Side-chain substitutions in a nanobody modelled against a bacterial DUF5615 domain-containing protein

The starting design was a nanobody that lay across a largely helical face of a bacterial DUF5615 domain-containing protein. All structures described here were computational models, and every binding outcome was predicted from them rather than measured.

Target sequence: MRIKLDENLPVELVEDLQALGHEVDSVVSEGLAGQPDSIVADAARRRHRVLFTLDKGLGDIRRFPPRRHSGVVLFRLSSSRGRGAVRKAVLGSLPRIDGGRVAGRLLVVTEGSIRARR

Starting nanobody sequence: QVQLVESGGGSVQAGGSLRLSCAASGSIYEVILMGWYRQAPGKQRELVAAILDSGIINYADFVKGRFTISRDNAKNTVYLQMNSLKPEDTAVYYCKAPVVVDERTGDPYDYWGQGTQVTVSS

This is the structural model for those sequences.
């Protein structure tokens, strides 16, 4: 997959996902940290990248229609978990994420499930 | 305390084979991602192959089907079967793994082995 990591995801995931053969950049490395969700979503779309995020606002299909982006994966994880636990949960979810089924879709990933929204 | 210990390096003729092993030992709850890297003299360390605990695998482009990564999750051990070796494969080979040592936190910490020398003669 071609992946853009949102600012709140652990930076160690860049190298982890690259080791697994993905092309990865981050909101932080592009100087987009702190920007509105619309700017971050548009940056991912312009680069044809799947956006990985913890931000529930990017899960609003009325504001960010799936047909207008290259895919969003929203991780709905316990907010009390540390950065390392988020890293583990993202990597553990990869078998359930189908790169061919992510484009133009919103995937909502929890520790126990993955749901697609149109 | 966690240690990654590589073994199986050595010298072979071009076209030969070697099998590297890396065992994680110590207080280990979980090993998520295991990878092999190499560093030749005067070059930067580069990925060779990686394997996730789920069995997802990636190989660097230069591998071209010559190497096979596998793991034994029960032993926290990763293997690299290296076939059709070329002089260009001469390097120190390192394993790397994020290891969870405490189930309560679930926080992985990155560990590197000390490396094993692979030398391929023409």
């Amino acid at each position: 997959m071609r992946i853009k990591l949102d600012e709140n995801l652990p930076v160690e995931l860049v190298e982890d996902l690259q080791a697994l053969g993905h092309e990865v950049d981050s909101v932080v490395s592009e100087g987009l940290a702190g920007q509105p969700d619309s700017i971050v979503a548009d940056a991912a779309r312009r680069r044809h990248r799947v956006l990985f995020t913890l931000d529930k606002g990017l899960g609003d299909i009325r504001r960010f229609p799936p047909r207008r982006h290259s895919g969003v994966v929203l991780f709905r994880l316990s907010s009390s978990r540390g950065r390392g636990a988020v890293r583990k949960a993202v990597l553990g979810s990869l078998p359930r994420i189908d790169g061919g089924r992510v484009a133009g879709r919103l995937l909502v990933v929890t520790e126990g499930s993955i749901r697609a929204r149109r | 305390q966690v240690q990654l210990v590589e073994s199986g390096g050595g010298s072979v003729q071009a076209g030969g084979s070697l099998r590297l092993s890396c065992a994680a030992s110590g207080s280990i709850y979980e090993v998520i991602l295991m990878g092999w890297y190499r560093q030749a003299p005067g070059k930067q360390r580069e990925l060779v192959a990686a394997i996730l605990d789920s069995g997802i695998i990636n190989y660097a482009d230069f591998v071209k089907g010559r190497f096979t990564i596998s793991r034994d999750n029960a032993k926290n051990t990763v293997y690299l079967q290296m076939n059709s070796l070329k002089p260009e494969d001469t390097a120190v080979y390192y394993c790397k793994a994020p290891v969870v040592v405490d189930e309560r936190t679930g926080d992985p910490y990155d560990y590197w082995g000390q490396g094993t020398q692979v030398t391929v003669s023409s």

Residues are numbered sequentially along each chain, without an antibody numbering scheme. The binder's Ile32 and Leu33 in CDR1, framework Leu47, and Ala50, Leu52 and Ile56 in CDR2 covered a nonpolar patch formed by the target's Ala19, Leu20, Leu91, Leu94 and Pro95. Binder Asn58 hydrogen-bonded to the backbone of Ala19, while Glu30, Lys96 and Asp110 formed salt bridges with target Lys88, Glu15 and Arg87, respectively.

The first candidate changed aspartate 107 to asparagine and proline 108 to leucine in CDR3, and it outperformed the starting design in silico. Pro108 had rested on target Gly84, whereas leucine reached Arg87 and Lys88, whose long aliphatic stems offer a surface for a nonpolar side chain. Position 107 only grazed the target in either form. The contacts pointed to leucine, although the pair was not separated here. This candidate became the parent sequence, the best so far and the basis for further substitutions.

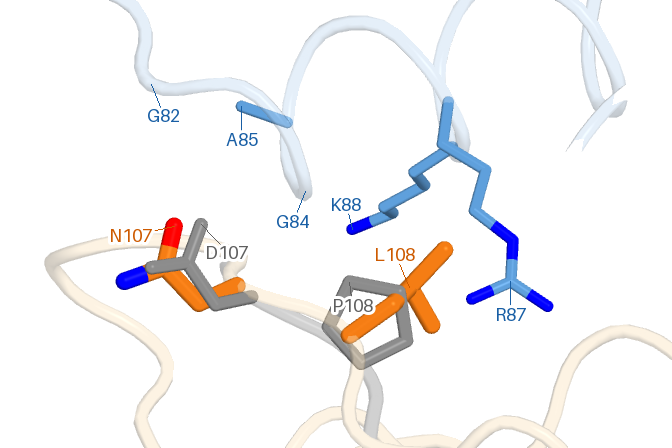
Proline 108 to leucine and aspartate 107 to asparagine near target Gly84, Arg87 and Lys88, with old side chains gray, new ones orange and target residues blue. These views use one predicted model apiece and draw its polar contacts as dashes; the text follows the consensus of the predictions, so the two can differ.

Valine 101 to threonine, together with glycine 106 to glutamate, raised the predicted affinity. Position 101 made no lasting contact before or after. Gly106 had skimmed the target, but glutamate settled against target Ala85 and brought a negative charge to a basic region, a plausible source of the gain. Both substitutions were carried forward.

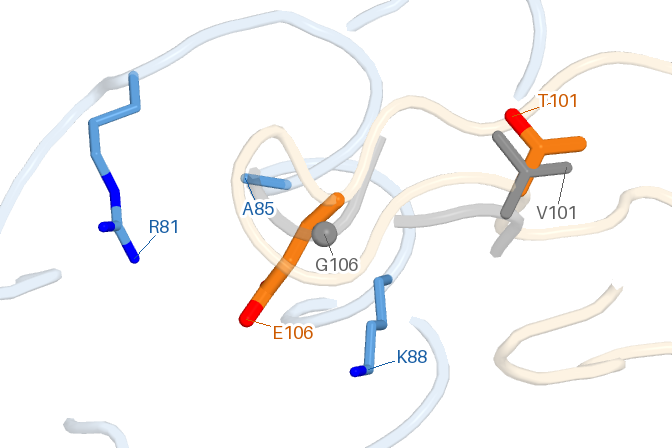
Glycine 106 to glutamate and valine 101 to threonine, with target Arg81, Ala85 and Lys88.

With leucine 52 changed to phenylalanine and glutamate 106 to aspartate, the next candidate scored far below the parent sequence. Aspartate exchanged contact with target Ala85 for a salt bridge to Lys88, and binder Val100 and Asn107 gained contacts. Phenylalanine kept target Leu20 and Leu91 but traded Leu94 for Pro95, while binder Ile32 lost Leu91 and Ile56 lost Leu94. The ring may have disturbed its neighbours' fit, though neither substitution could be blamed alone.

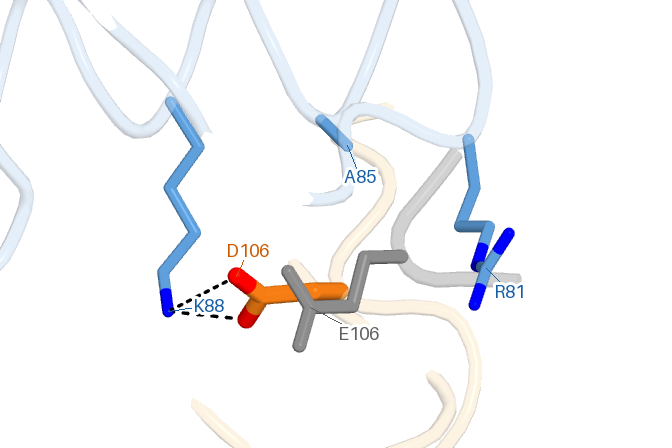
Glutamate 106 to aspartate, with target Arg81, Ala85 and Lys88.

Leucine 52 to valine, made alone, came out behind in the prediction. Leucine had spanned target Leu20, Leu91 and Leu94, but the shorter valine reached only Leu20. Binder Ile32 again lost Leu91, and Glu106 lost Ala85. The site appeared to depend on leucine's length and shape as well as its hydrophobicity.

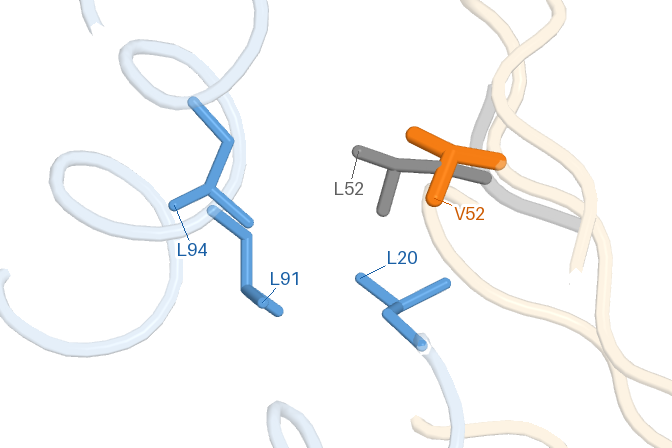
Leucine 52 to valine, with target Leu20, Leu91 and Leu94.

Proline 98 to alanine in CDR3 produced a predicted gain. Proline had pressed against target Arg87, which alanine scarcely reached, so the local contact did not explain the result. Binder Glu106, however, gained contact with target Lys88, suggesting that removing the rigid ring let the loop settle differently. This candidate became the parent sequence.

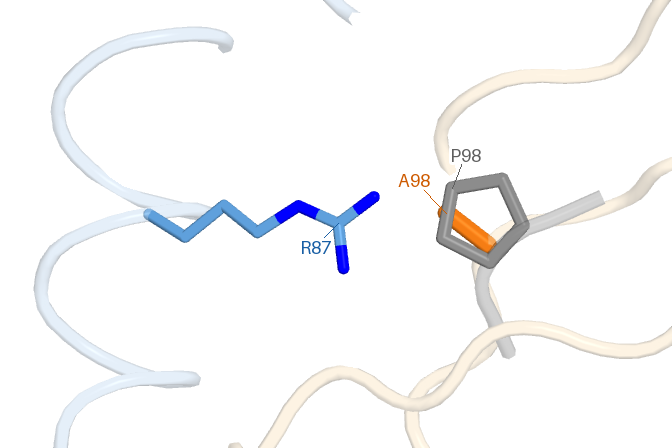
Proline 98 to alanine, with target Arg87.

Aspartate 110 to serine left the predicted affinity essentially unchanged. Aspartate had paired with target Arg87 but also lay near the like-charged Asp16. Serine replaced the salt bridge with a hydrogen bond, and the backbone of binder Leu108 gained one to the same arginine. Lost attraction and relieved repulsion may have balanced, and the parent sequence was retained.

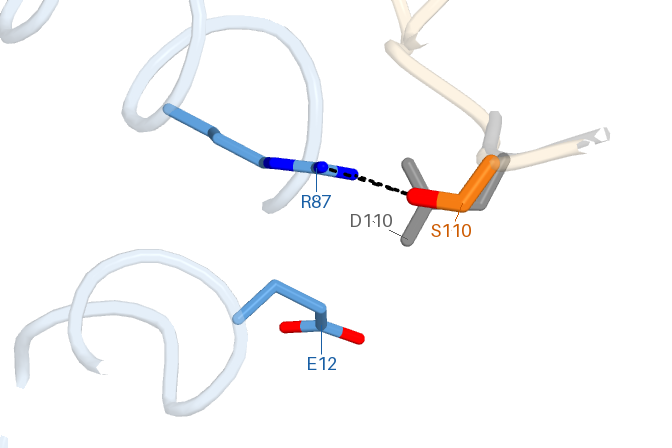
Aspartate 110 to serine, with target Glu12 and Arg87.

The combination of asparagine 58 to glutamine and leucine 108 to isoleucine gave a large predicted loss. Isoleucine met the same target residues as leucine, namely Gly84, Arg87 and Lys88. Glutamine still lay against target Ala19, Leu20 and Gly21, but the longer amide lacked the hydrogen bond to the Ala19 backbone. That bond was a likely factor, although binder Glu106 also lost its contact and salt bridge with Lys88.

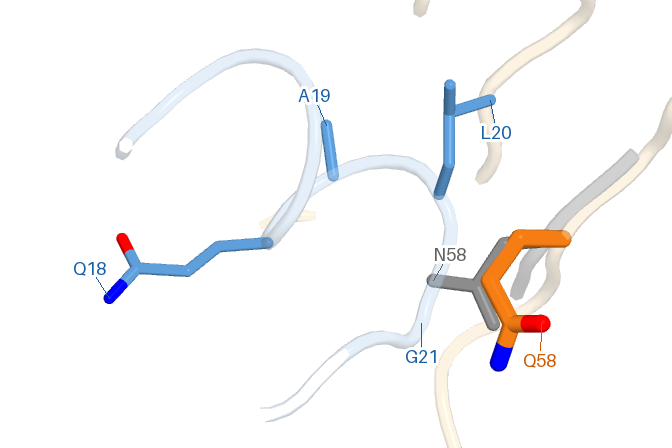
Asparagine 58 to glutamine, with target Ala19, Leu20 and Gly21.

A candidate carrying leucine 33 to isoleucine and asparagine 107 to threonine scored level with the parent sequence. Isoleucine loosened the contact with target Asp16 and Leu20, while threonine moved onto target Gly84 and hydrogen-bonded to its backbone. The effects may have cancelled or both been small, and neither substitution was kept.

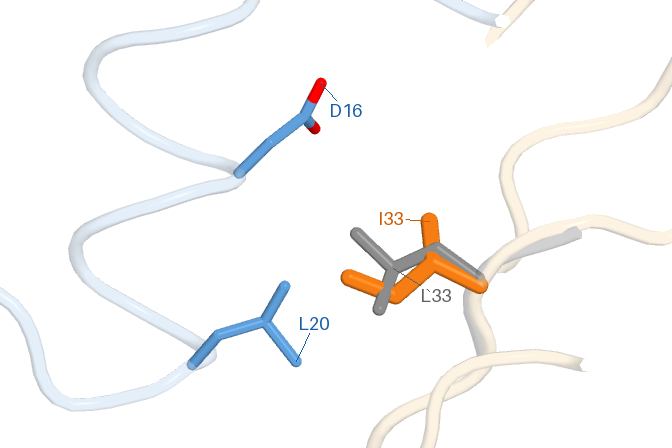
Leucine 33 to isoleucine, with target Asp16 and Leu20.

When asparagine 58 was changed to phenylalanine and valine 100 to threonine, predicted affinity was much lower. The ring covered the same target residues as asparagine but could not hydrogen-bond to Ala19. The more polar threonine weakened valine's contact with target Lys88, binder Glu106 lost its hold on that lysine, and Ile32 lost Leu91. Both replacements of Asn58 thus removed its hydrogen bond and fared poorly, but neither was tested alone.

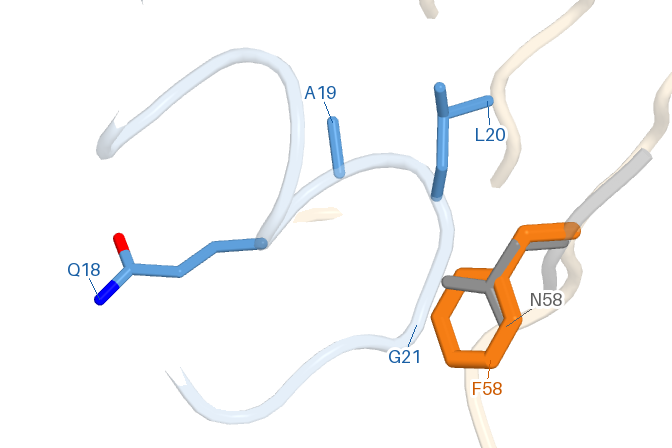
Asparagine 58 to phenylalanine, with target Ala19, Leu20 and Gly21.

Asparagine 107 to glycine made no appreciable difference in silico. Faint contacts with target Gly82, Gly84 and Ala85 disappeared, and binder Glu106 no longer rested against Lys88. The asparagine side chain seemed to contribute little, and the parent sequence stood.

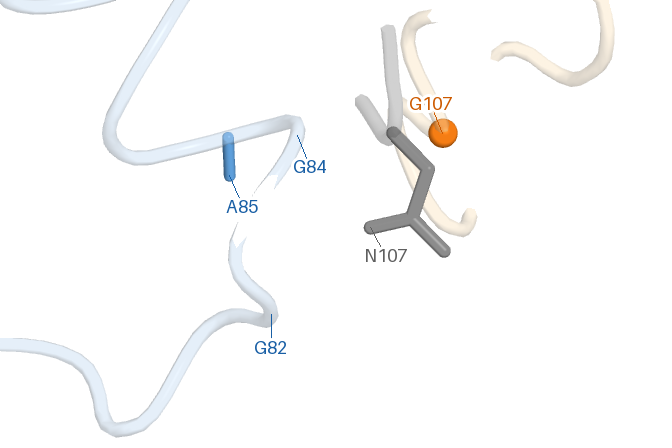
Asparagine 107 to glycine, with target Gly82, Gly84 and Ala85.

Alanine 50 to proline and leucine 52 to proline together underperformed severely in silico. The original residues had contacted target Ala19, and Leu20 and Leu91, respectively, but the variant could not be placed reliably on the target. Proline restricts the backbone and lacks an amide hydrogen, so the pair may have distorted the strand leading into the CDR2 loop.

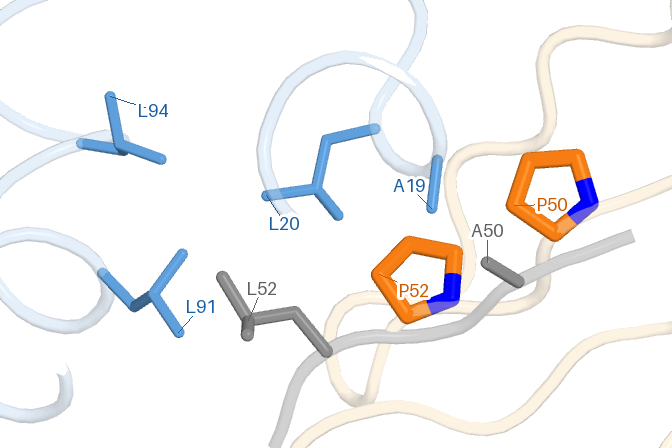
Leucine 52 to proline and alanine 50 to proline, with target Ala19, Leu20, Leu91 and Leu94.

Isoleucine 32 to lysine came out far behind in the prediction, and the model gave no dependable binding orientation. Isoleucine had lain against target Lys88 and Leu91. A positive charge beside a lysine and a nonpolar leucine would probably be both repelled and poorly solvated.

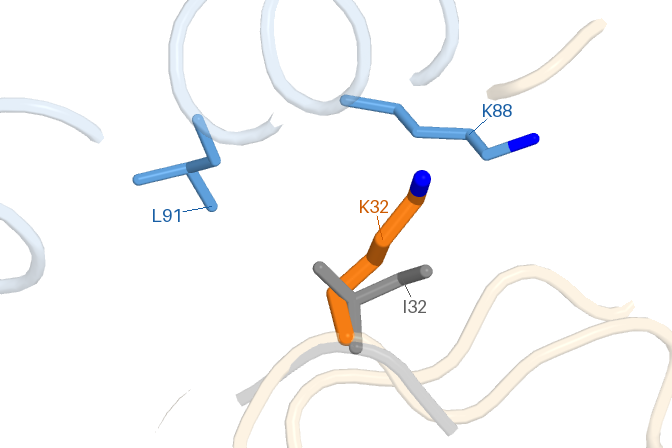
Isoleucine 32 to lysine, laid onto the parent sequence's pose, with target Lys88 and Leu91.

Isoleucine 32 to arginine, paired with leucine 52 to phenylalanine, scored far below the parent sequence. The placement was again uncertain, so no new contacts could be assigned. Both original residues had shared target Leu91. The result was consistent with position 32 rejecting positive charge, although phenylalanine had also featured in an earlier large predicted loss.

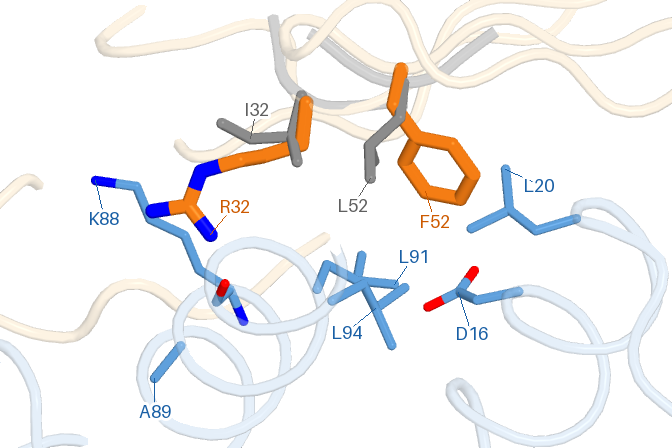
Leucine 52 to phenylalanine and isoleucine 32 to arginine, laid onto the parent sequence's pose, with target Leu20, Lys88, Leu91 and Leu94.

Changing glutamate 30 to tyrosine and threonine 105 to serine lowered the predicted affinity. Tyrosine gave up the salt bridge to target Lys88 and found no stable partner, while serine lost only fleeting contacts with target Arg81 and Ala85. Binder Glu106 also parted from Lys88. Leaving that lysine without either acidic partner was the likeliest explanation.

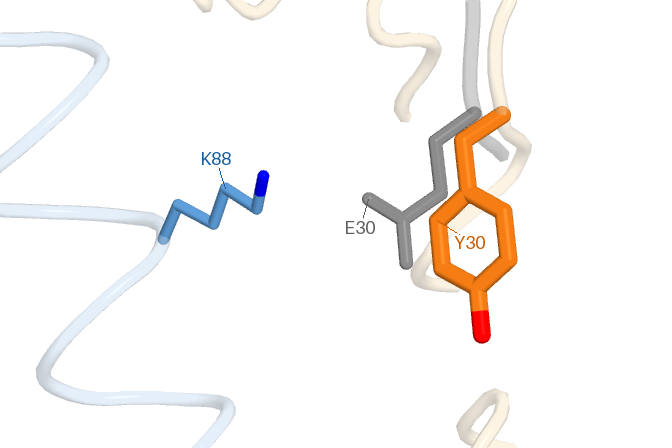
Glutamate 30 to tyrosine, with target Lys88.

Isoleucine 56 to methionine, combined with asparagine 107 to glycine, came out even with the parent sequence and was not adopted. Methionine preserved the contacts with target Leu94 and Pro95 and extended to target Asp98, while glycine again made none. Binder Glu106 lost its contact and salt bridge with Lys88, suggesting that this loss alone did not account for the earlier predicted declines.

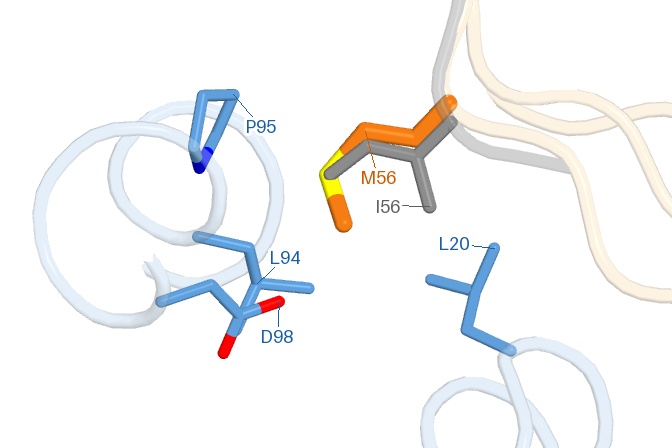
Isoleucine 56 to methionine, with target Leu94, Pro95 and Asp98.

Asparagine 107 to aspartate restored the starting residue and had little effect on predicted affinity. Both side chains merely brushed target Gly82, Gly84 and Ala85, though binder Glu106 lost its close contact with Lys88. This indifference suggested that Leu108 had supplied the first candidate's gain.

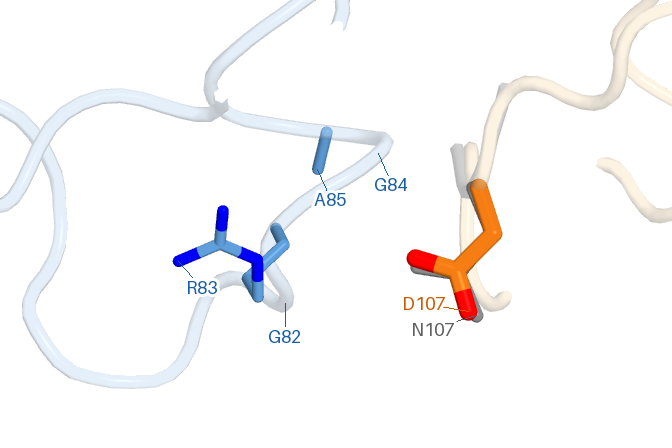
Asparagine 107 to aspartate, with target Gly82, Gly84 and Ala85.

The best design overall was therefore the fifth candidate, which scored far above the starting design and had a confidently predicted interface. It carried Ala98, Thr101, Glu106, Asn107 and Leu108, all in CDR3. In its model, Glu106 formed salt bridges with target Arg81 and Lys88 and a backbone hydrogen bond with Ala85.

Final nanobody sequence: QVQLVESGGGSVQAGGSLRLSCAASGSIYEVILMGWYRQAPGKQRELVAAILDSGIINYADFVKGRFTISRDNAKNTVYLQMNSLKPEDTAVYYCKAAVVTDERTENLYDYWGQGTQVTVSS

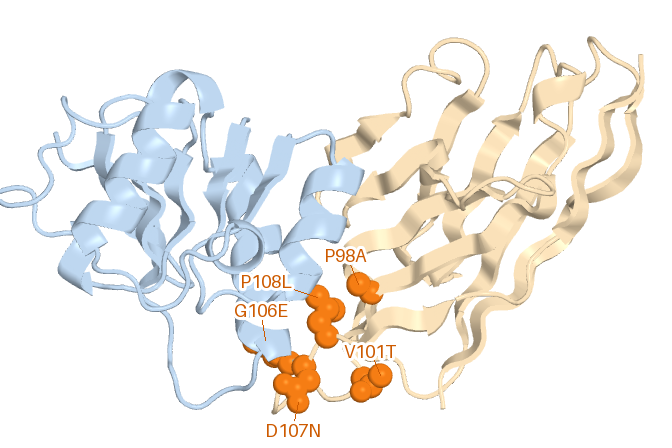
The whole final complex, with the target pale blue, the binder pale orange and side chains that differ from the start as orange spheres.

The predictions favored a binder that covered the target's nonpolar patch with well-fitted aliphatic side chains, above all isoleucine at 32 and leucine at 52, and kept asparagine at 58 for the backbone of target Ala19. Around target Arg81, Arg87 and Lys88, they favored glutamates at binder positions 30 and 106, leucine at 108 and alanine over proline at 98. Position 107 was permissive, 110 accepted serine, and 33 and 56 appeared to tolerate similar nonpolar residues. The clearest changes to avoid were a positive charge at 32 and a shorter side chain at 52. On the evidence of paired substitutions, the predictions also disfavored an aromatic ring at 52, prolines at 50 and 52, and losing the hydrogen bond at 58 or the acid at 30.